A tryptophan on a helix beside the edge of a β-sheet is the most distinctive residue of this site on an enoyl-ACP reductase-like protein from Actinomycetes, the target of a 93-residue minibinder. All structures and effects described here came from computational prediction, and real binding may differ.

Target sequence: MRERRFGRIVHNDSEVADRPPPGRSAYGAAKNAQIGLTRAWARELAPFGITVNTVAPGFIPVERHDGVPEATRESYRSTVPAGHLGAPADVAHAVSFFASPRSGFLTGQRLLVDGGRARHV

Starting binder: QYSVRIYNEDGEKYLEPIRRFLREVFEESDDLSDDEIERRIDRMISLLENGSENEAAVFVNQQGTIIIIGELDDEVLEVVEEFIVEYLEQLLQ

The predicted pose of the binder on its target:
Amino acid sequence: MRERRFGRIVHNDSEVADRPPPGRSAYGAAKNAQIGLTRAWARELAPFGITVNTVAPGFIPVERHDGVPEATRESYRSTVPAGHLGAPADVAHAVSFFASPRSGFLTGQRLLVDGGRARHV
Amino acid sequence: QYSVRIYNEDGEKYLEPIRRFLREVFEESDDLSDDEIERRIDRMISLLENGSENEAAVFVNQQGTIIIIGELDDEVLEVVEEFIVEYLEQLLQ
């Protein structure tokens, strides 16, 4: 049954959903550990046809009645090279991409879904 | 829909790396006791081994982890994608 083994693990590393941020050093260590876990698990599970990847969205607005002010949204939007904010559907598409049977050679990857905003190249 | 078949020709415990990974994910949650963690792991492993034909097993948590097990055709992927949109809308609220 070797040609039917198949699994997809996708982490969503959304900073928007973070609640209590740790201190700066602890936050940096947690981020690096998560990147390392994705790579380590991808290597361990690859022989079994299972991939492990991370999607890392930028700011993704959802409907909010008393949430982020429009001026703050506009300030964030102005930093996005794509010229608009992302949506949950953009993240879901990236998840679906990794989940596809055709994505079996993609593992250990971190995919930014941020319209080009990320601070590094 | 798909059923997931797990096979190890060399007698290795194929599921042990998956269990270790799931345990680390669930332990990041401060809300779960050790007994609750093990029950969730056992349930997810059972779905991997005994899932119905043509089904995808999808697990999500409050930390944004998404685990999808199965062989997914385009129709199943579309349904999974719609579920992920709803999950993300709730997660980001």

At the start, the binder's second strand paired with the target's edge strand through backbone hydrogen bonds to Arg8, Val10 and Asn12. Its first helix lay against the target's Trp41, and its third covered the target's Pro88, Ala92 and Val95. Each step altered the incumbent, the best design up to that point. Changed residues are always the binder's.

The first step changed Arg5 to Val and Leu92 to Met. Arg5 had grazed the target's Arg4, while Leu92 had rested against target Val16, Ile60 and Val62. The pair was disfavored by the calculation and dropped. No reliable binding arrangement emerged. Flexible methionine may have suited that hydrophobic patch less well, but the two effects could not be separated.

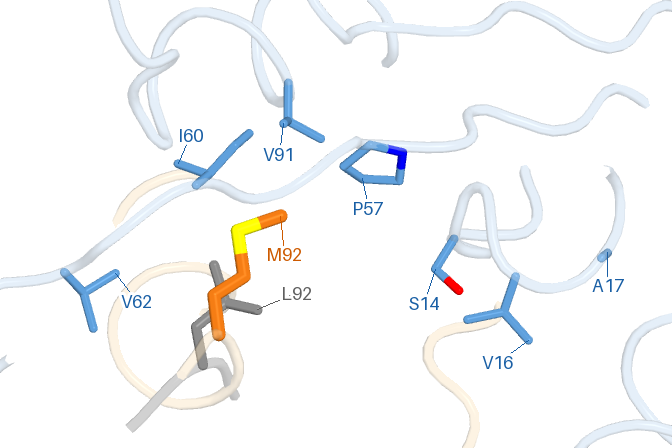
Leu92 to Met near target Val16, Ile60 and Val62, with the old side chain gray, the new one orange and target residues blue. Each close-up shows one of several predicted models, with close polar atoms joined by dashes; the text counts only contacts that most of the models share.

Next came Thr65 to Leu, at a strand position that had hydrogen-bonded to the target's His11. Predicted affinity increased, and this design became the incumbent. Leucine lay against the histidine, the binder shifted, and its Arg20 lost a salt bridge to target Glu44. Nonpolar contact with the ring was apparently worth more than the hydrogen bond.

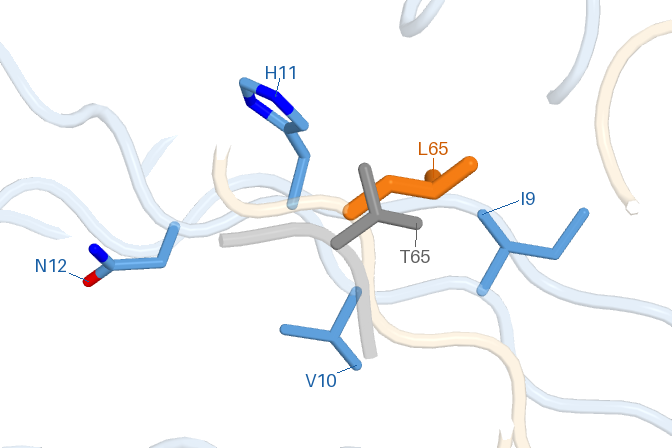
Thr65 to Leu beside target Ile9, Val10, His11 and Asn12.

The third step changed Ile18 to Leu and Met44 to Ile, neither of which had steady target contact in the incumbent. The calculation showed no clear preference, so neither was kept. In a shifted pose, Leu18 reached the target's Leu45, while Ile44 made no lasting contact. Such conservative swaps probably altered the surface too little to matter.

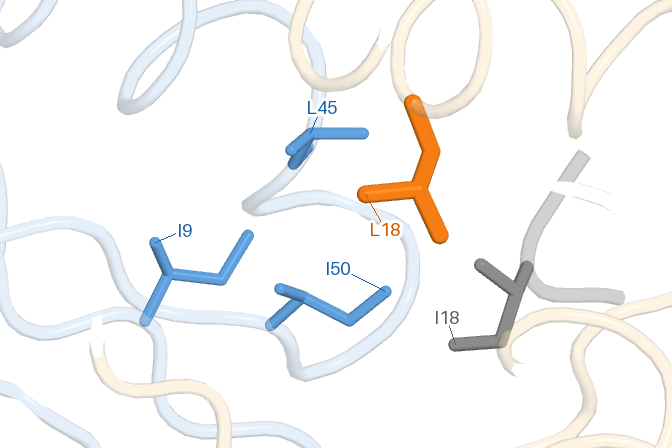
Ile18 to Leu near target Ile9, Leu45 and Ile50, with the old binder overlaid on the new pose.

Glu28, in the first helix and also without a steady partner, was changed to Leu. Predicted affinity stayed about level, and the incumbent stood. Leucine only brushed the target's Trp41, probably burying little surface. The binder moved, its Ile18 meeting target Phe48 and its Arg20 regaining the salt bridge, without net benefit.

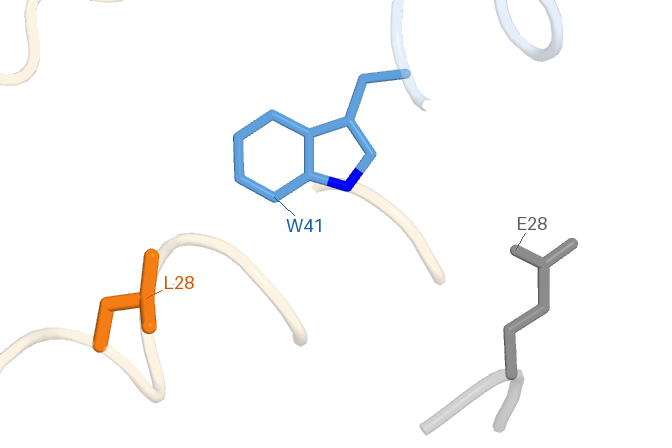
Glu28 to Leu beside target Trp41, with the old binder overlaid on the new pose.

Step five changed Gln93 to Arg at the binder's C-terminus, which had leaned on the target's Arg64. The variant underperformed in silico and was discarded. The model could not place it convincingly, though repulsion between two neighboring arginines was a plausible cause.

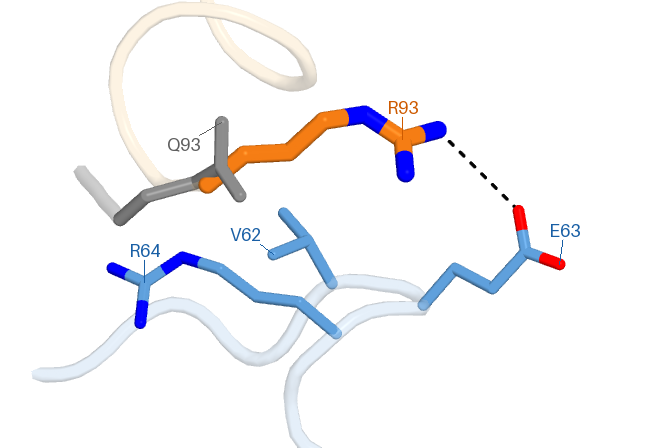
Gln93 to Arg near target Val62, Glu63 and Arg64.

The loop residue Glu71, lightly touching the target's Arg4, Arg5 and Phe6, was then changed to Asp. The result was roughly a tie in silico and was not adopted. After a shift in pose, aspartate skimmed target Phe6 and Pro101. With the charge preserved and both contacts faint, little seemed to be at stake.

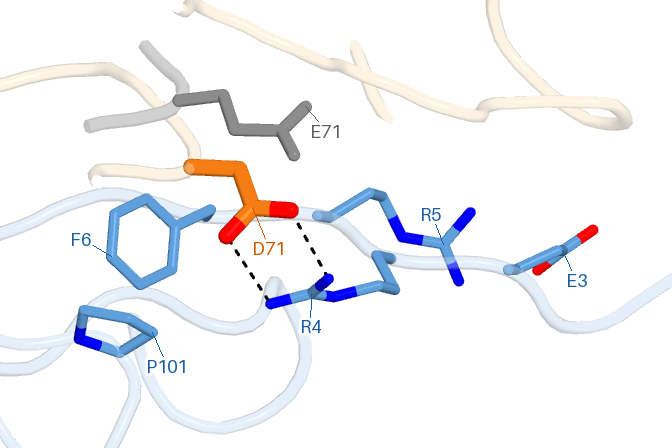
Glu71 to Asp among target Arg4, Arg5, Phe6 and Pro101.

Step seven changed Gln93 to Gly, removing the side chain that had lain against target Arg64. This was expected to leave affinity much the same, and glutamine stayed. Glycine grazed target Val62, Arg64 and His65. The repositioned binder gained polar contacts with target Trp41 and Glu44, but its Leu92 lost Val62. The earlier setback therefore probably came from adding arginine more than from losing glutamine.

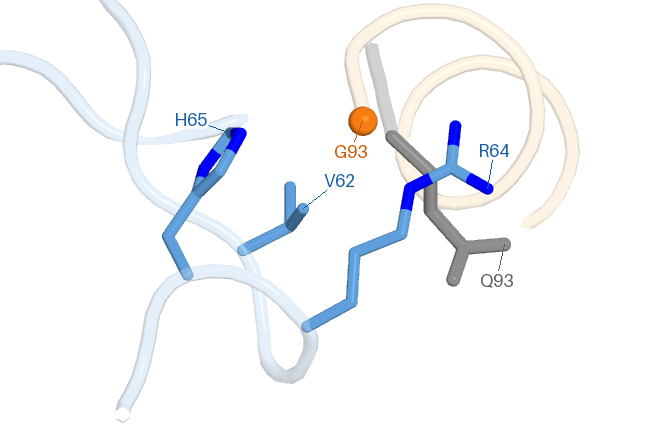
Gln93 to Gly near target Val62, Arg64 and His65.

The following step combined Val4 to Asn with Glu89 to Leu. Val4 had no steady target contact, and Glu89, in the third helix, had rested on the target's Pro88. The calculation favored the pair, and both were carried forward. Leu89 kept the proline contact, while Asn4 just reached target Ala46, Pro47 and Gly49. As the pose adjusted, binder Ile18 met target Phe48 and binder Gly51 formed a backbone hydrogen bond to target Arg5. Leucine was a natural match for proline's nonpolar ring, but neither change was tested alone.

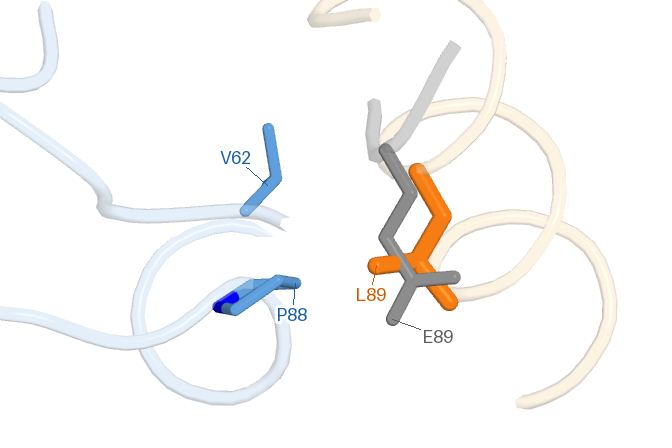
Glu89 to Leu near target Val62 and Pro88.

Step nine changed Phe21 to Asn in the first helix, where the aromatic ring had contacted the target's Ile9, Trp41 and Leu45. The variant outperformed the incumbent in silico and replaced it. Asparagine sat against target Glu44 and Leu45, while binder Glu24 and Val25 closed onto Trp41, with Glu24 also hydrogen-bonding to it. The bulky ring may have kept these neighbors away from the tryptophan. A residue can look well buried and still hinder the fit of its helix.

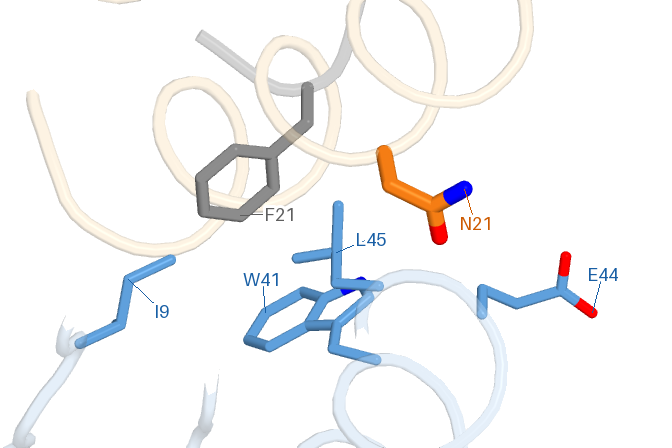
Phe21 to Asn among target Ile9, Trp41, Glu44 and Leu45.

Ile69 to Phe and Val85 to Ala came together. Ile69, on the pairing strand, had only skimmed the target's Phe6 and Gly7, and Val85 had touched target Ala92. Together they were expected to enhance affinity, giving a new incumbent. Phe69 settled against target Gly7 and Ile50, while Ala85 made only light contact. Binder Ser3, Arg5 and Leu88 gained target Glu3, Pro47 and Asn12, respectively, though binder Tyr14 left Phe48. The ring plausibly filled the space above the glycine, but the smaller Ala85 may also have helped.

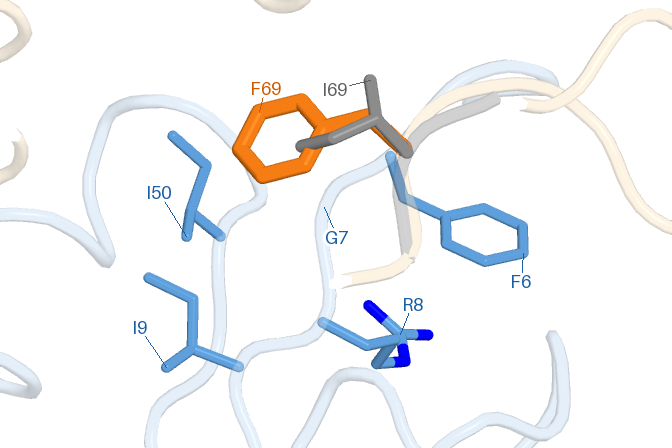
Ile69 to Phe near target Phe6, Gly7 and Ile50.

Step eleven changed Ser29 to Ala and Glu71 to Met. In the incumbent, Ser29 hydrogen-bonded to the target's His11 and Glu71 formed a salt bridge with target Arg4. Predicted affinity decreased, and the pair was rejected. Alanine had no steady contact, and methionine lay against target Glu3 and Arg5. Two polar interactions had gone, and either loss could have been responsible.

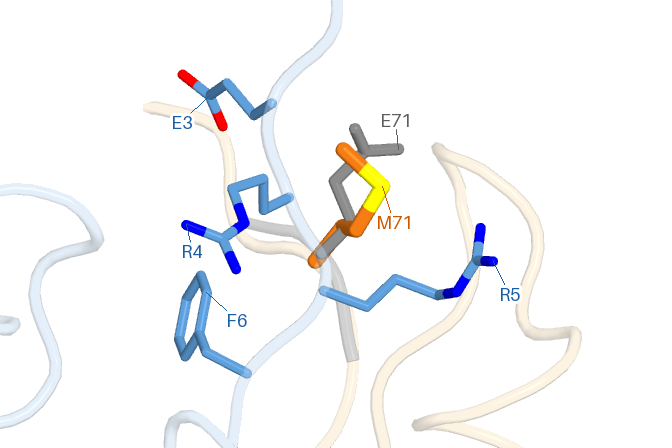
Glu71 to Met beside target Glu3, Arg4, Arg5 and Phe6.

Glu81 to Leu was then paired with Gln93 to Arg. Glu81 had touched the target's Ala92 and hydrogen-bonded to its Ser96, while Gln93 had formed hydrogen bonds with target Glu63 and Arg64. The calculation strongly disfavored this design, and it was set aside. Leu81 contacted target Val95 and Ser96 without the hydrogen bond, and Arg93 scarcely reached Arg64. The binder shifted, losing contacts near its N-terminus. Arginine had already fared poorly here alone, so the leucine's share was uncertain.

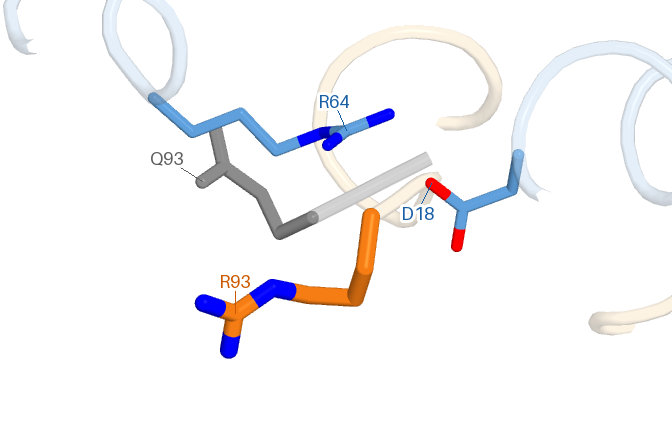
Gln93 to Arg near target Asp18 and Arg64, with the old binder overlaid on the new pose.

Step thirteen changed Leu72 to Pro, in the loop after the pairing strand, where leucine had lain against the target's Phe6. This was expected to reduce affinity, so leucine remained. Proline met target Pro101 instead, and the displaced binder lost its contacts from Ser3 and Arg5 to target Glu3, Pro47 and Phe48. The short, rigid residue probably could not cover Phe6 and may have reshaped the loop.

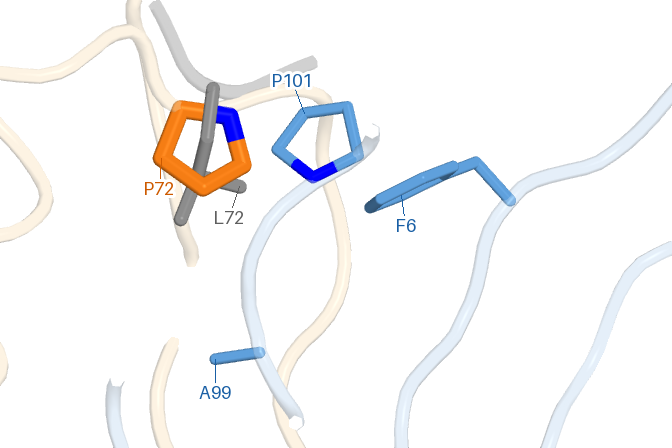
Leu72 to Pro among target Phe6, Ala99 and Pro101.

In the same loop, Gly70 to Met was combined with Glu71 to Asp. Gly70 had shared a backbone hydrogen bond with the target's Phe6, and Glu71 had held the salt bridge to target Arg4. Predicted affinity fell sharply, and both changes were abandoned. No dependable complex was obtained. Methionine may have crowded a position suited to glycine. Aspartate had been tolerated earlier, but before the salt bridge existed, so it also remained a suspect.

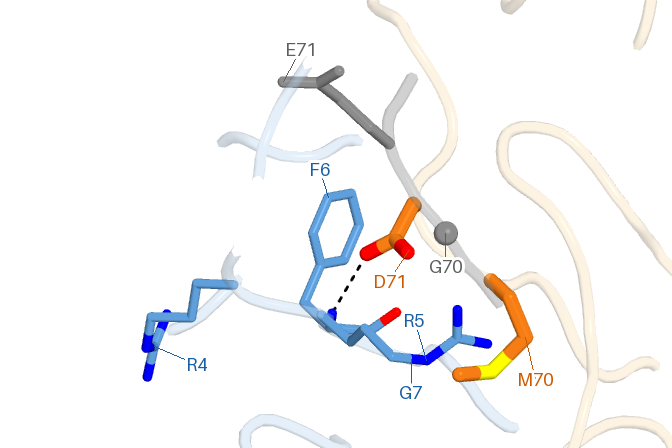
Gly70 to Met and Glu71 to Asp near target Arg4, Arg5, Phe6 and Gly7.

Step fifteen changed Tyr2 to Lys and Gln63 to Asn. Tyr2 had rested on the target's Arg5, and Gln63 had grazed target Asn12. The design performed about as well as the incumbent in silico and did not replace it. Lysine found no steady partner, and asparagine kept the faint contact. Both positions seemed peripheral.

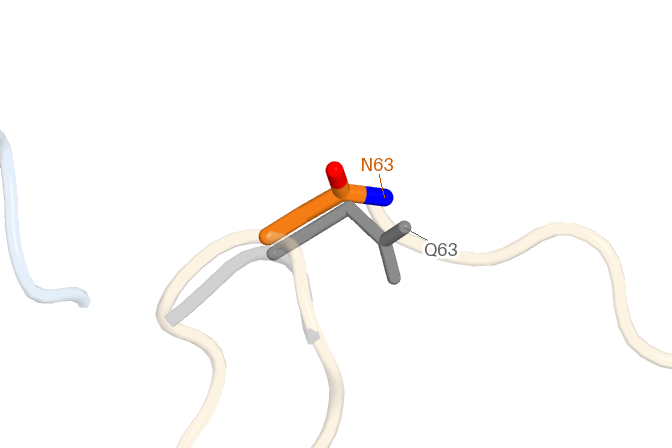
Gln63 to Asn, with no target residue close enough to be drawn.

Glu53, a loop residue without steady target contact, was changed to Arg. The calculation disfavored the reversal of charge, and it was not retained. Arginine found no partner either, yet binder Ser3 and Glu81 lost their hydrogen bonds to the target. Direct contacts did not explain this, although added positive charge may have been unwelcome near the target's arginine-rich N-terminus.

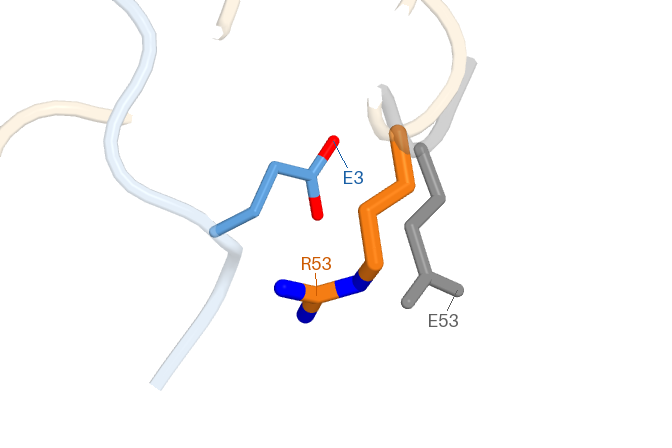
Glu53 to Arg near target Glu3.

Step seventeen changed Glu28 to Asp and Leu48 to Phe. Glu28 had by now settled against the target's Leu37 and Trp41. Leu48, in the second helix, had touched target Phe6 and Ile50 and made a backbone hydrogen bond to target Arg5. The variant underperformed by a wide margin in silico and was dropped. Aspartate kept only Trp41. The new phenylalanine met the target's own Phe48 and Ile50 but lost Phe6 and the hydrogen bond. Crowding by the ring and aspartate's shorter reach were both possible causes.

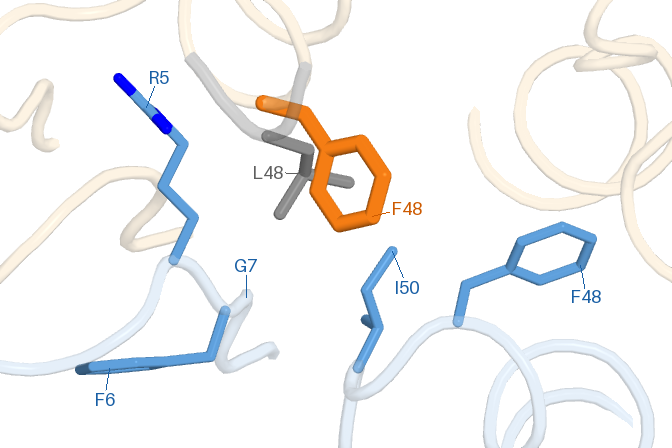
Leu48 to Phe among target Arg5, Phe6, Phe48 and Ile50.

The best design overall came from step ten and carried Val4 to Asn, Phe21 to Asn, Thr65 to Leu, Ile69 to Phe, Val85 to Ala and Glu89 to Leu. It far outperformed the start in silico, with a confidently modelled interface.

Final binder: QYSNRIYNEDGEKYLEPIRRNLREVFEESDDLSDDEIERRIDRMISLLENGSENEAAVFVNQQGLIIIFGELDDEVLEVVEEFIAEYLLQLLQ

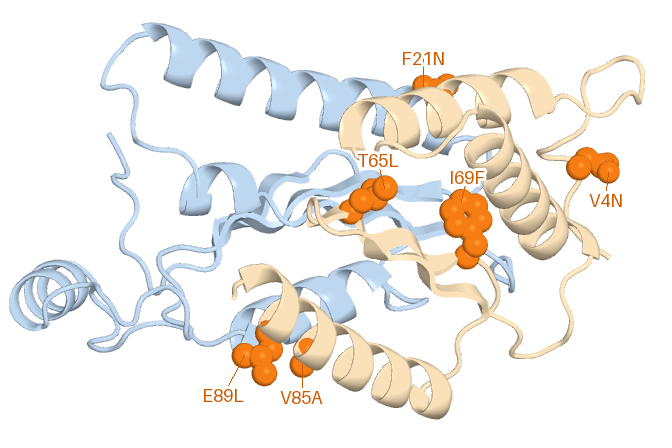
The whole final complex, with the target pale blue, the binder pale orange and side chains that differ from the start as orange spheres.

The predictions favored a binder whose strand paired with the target's backbone from Phe6 to Asn12, with leucine at position 65 against target His11. At binder position 21 they preferred asparagine to phenylalanine, with Glu24, Val25 and Glu28 lining the target's Trp41. These were the two gains traced to single changes. The favored design also placed Phe69 over target Gly7 and Ile50, and Leu89 on target Pro88, although each arrived with a companion change.

Around that core, the calculation favored keeping leucines at binder positions 48 and 72 against target Phe6, and at 92 against target Ile60 and Val62. It also favored retaining Gly70 and the binder's polar links from Ser29 to His11, Glu71 to Arg4 and Glu81 to Ser96, with most of this evidence coming from paired changes. The clearest things to avoid, by these predictions, were arginine at binder positions 53 and 93 and proline at 72, while added bulk at 48 or 70 appeared only in strongly disfavored designs.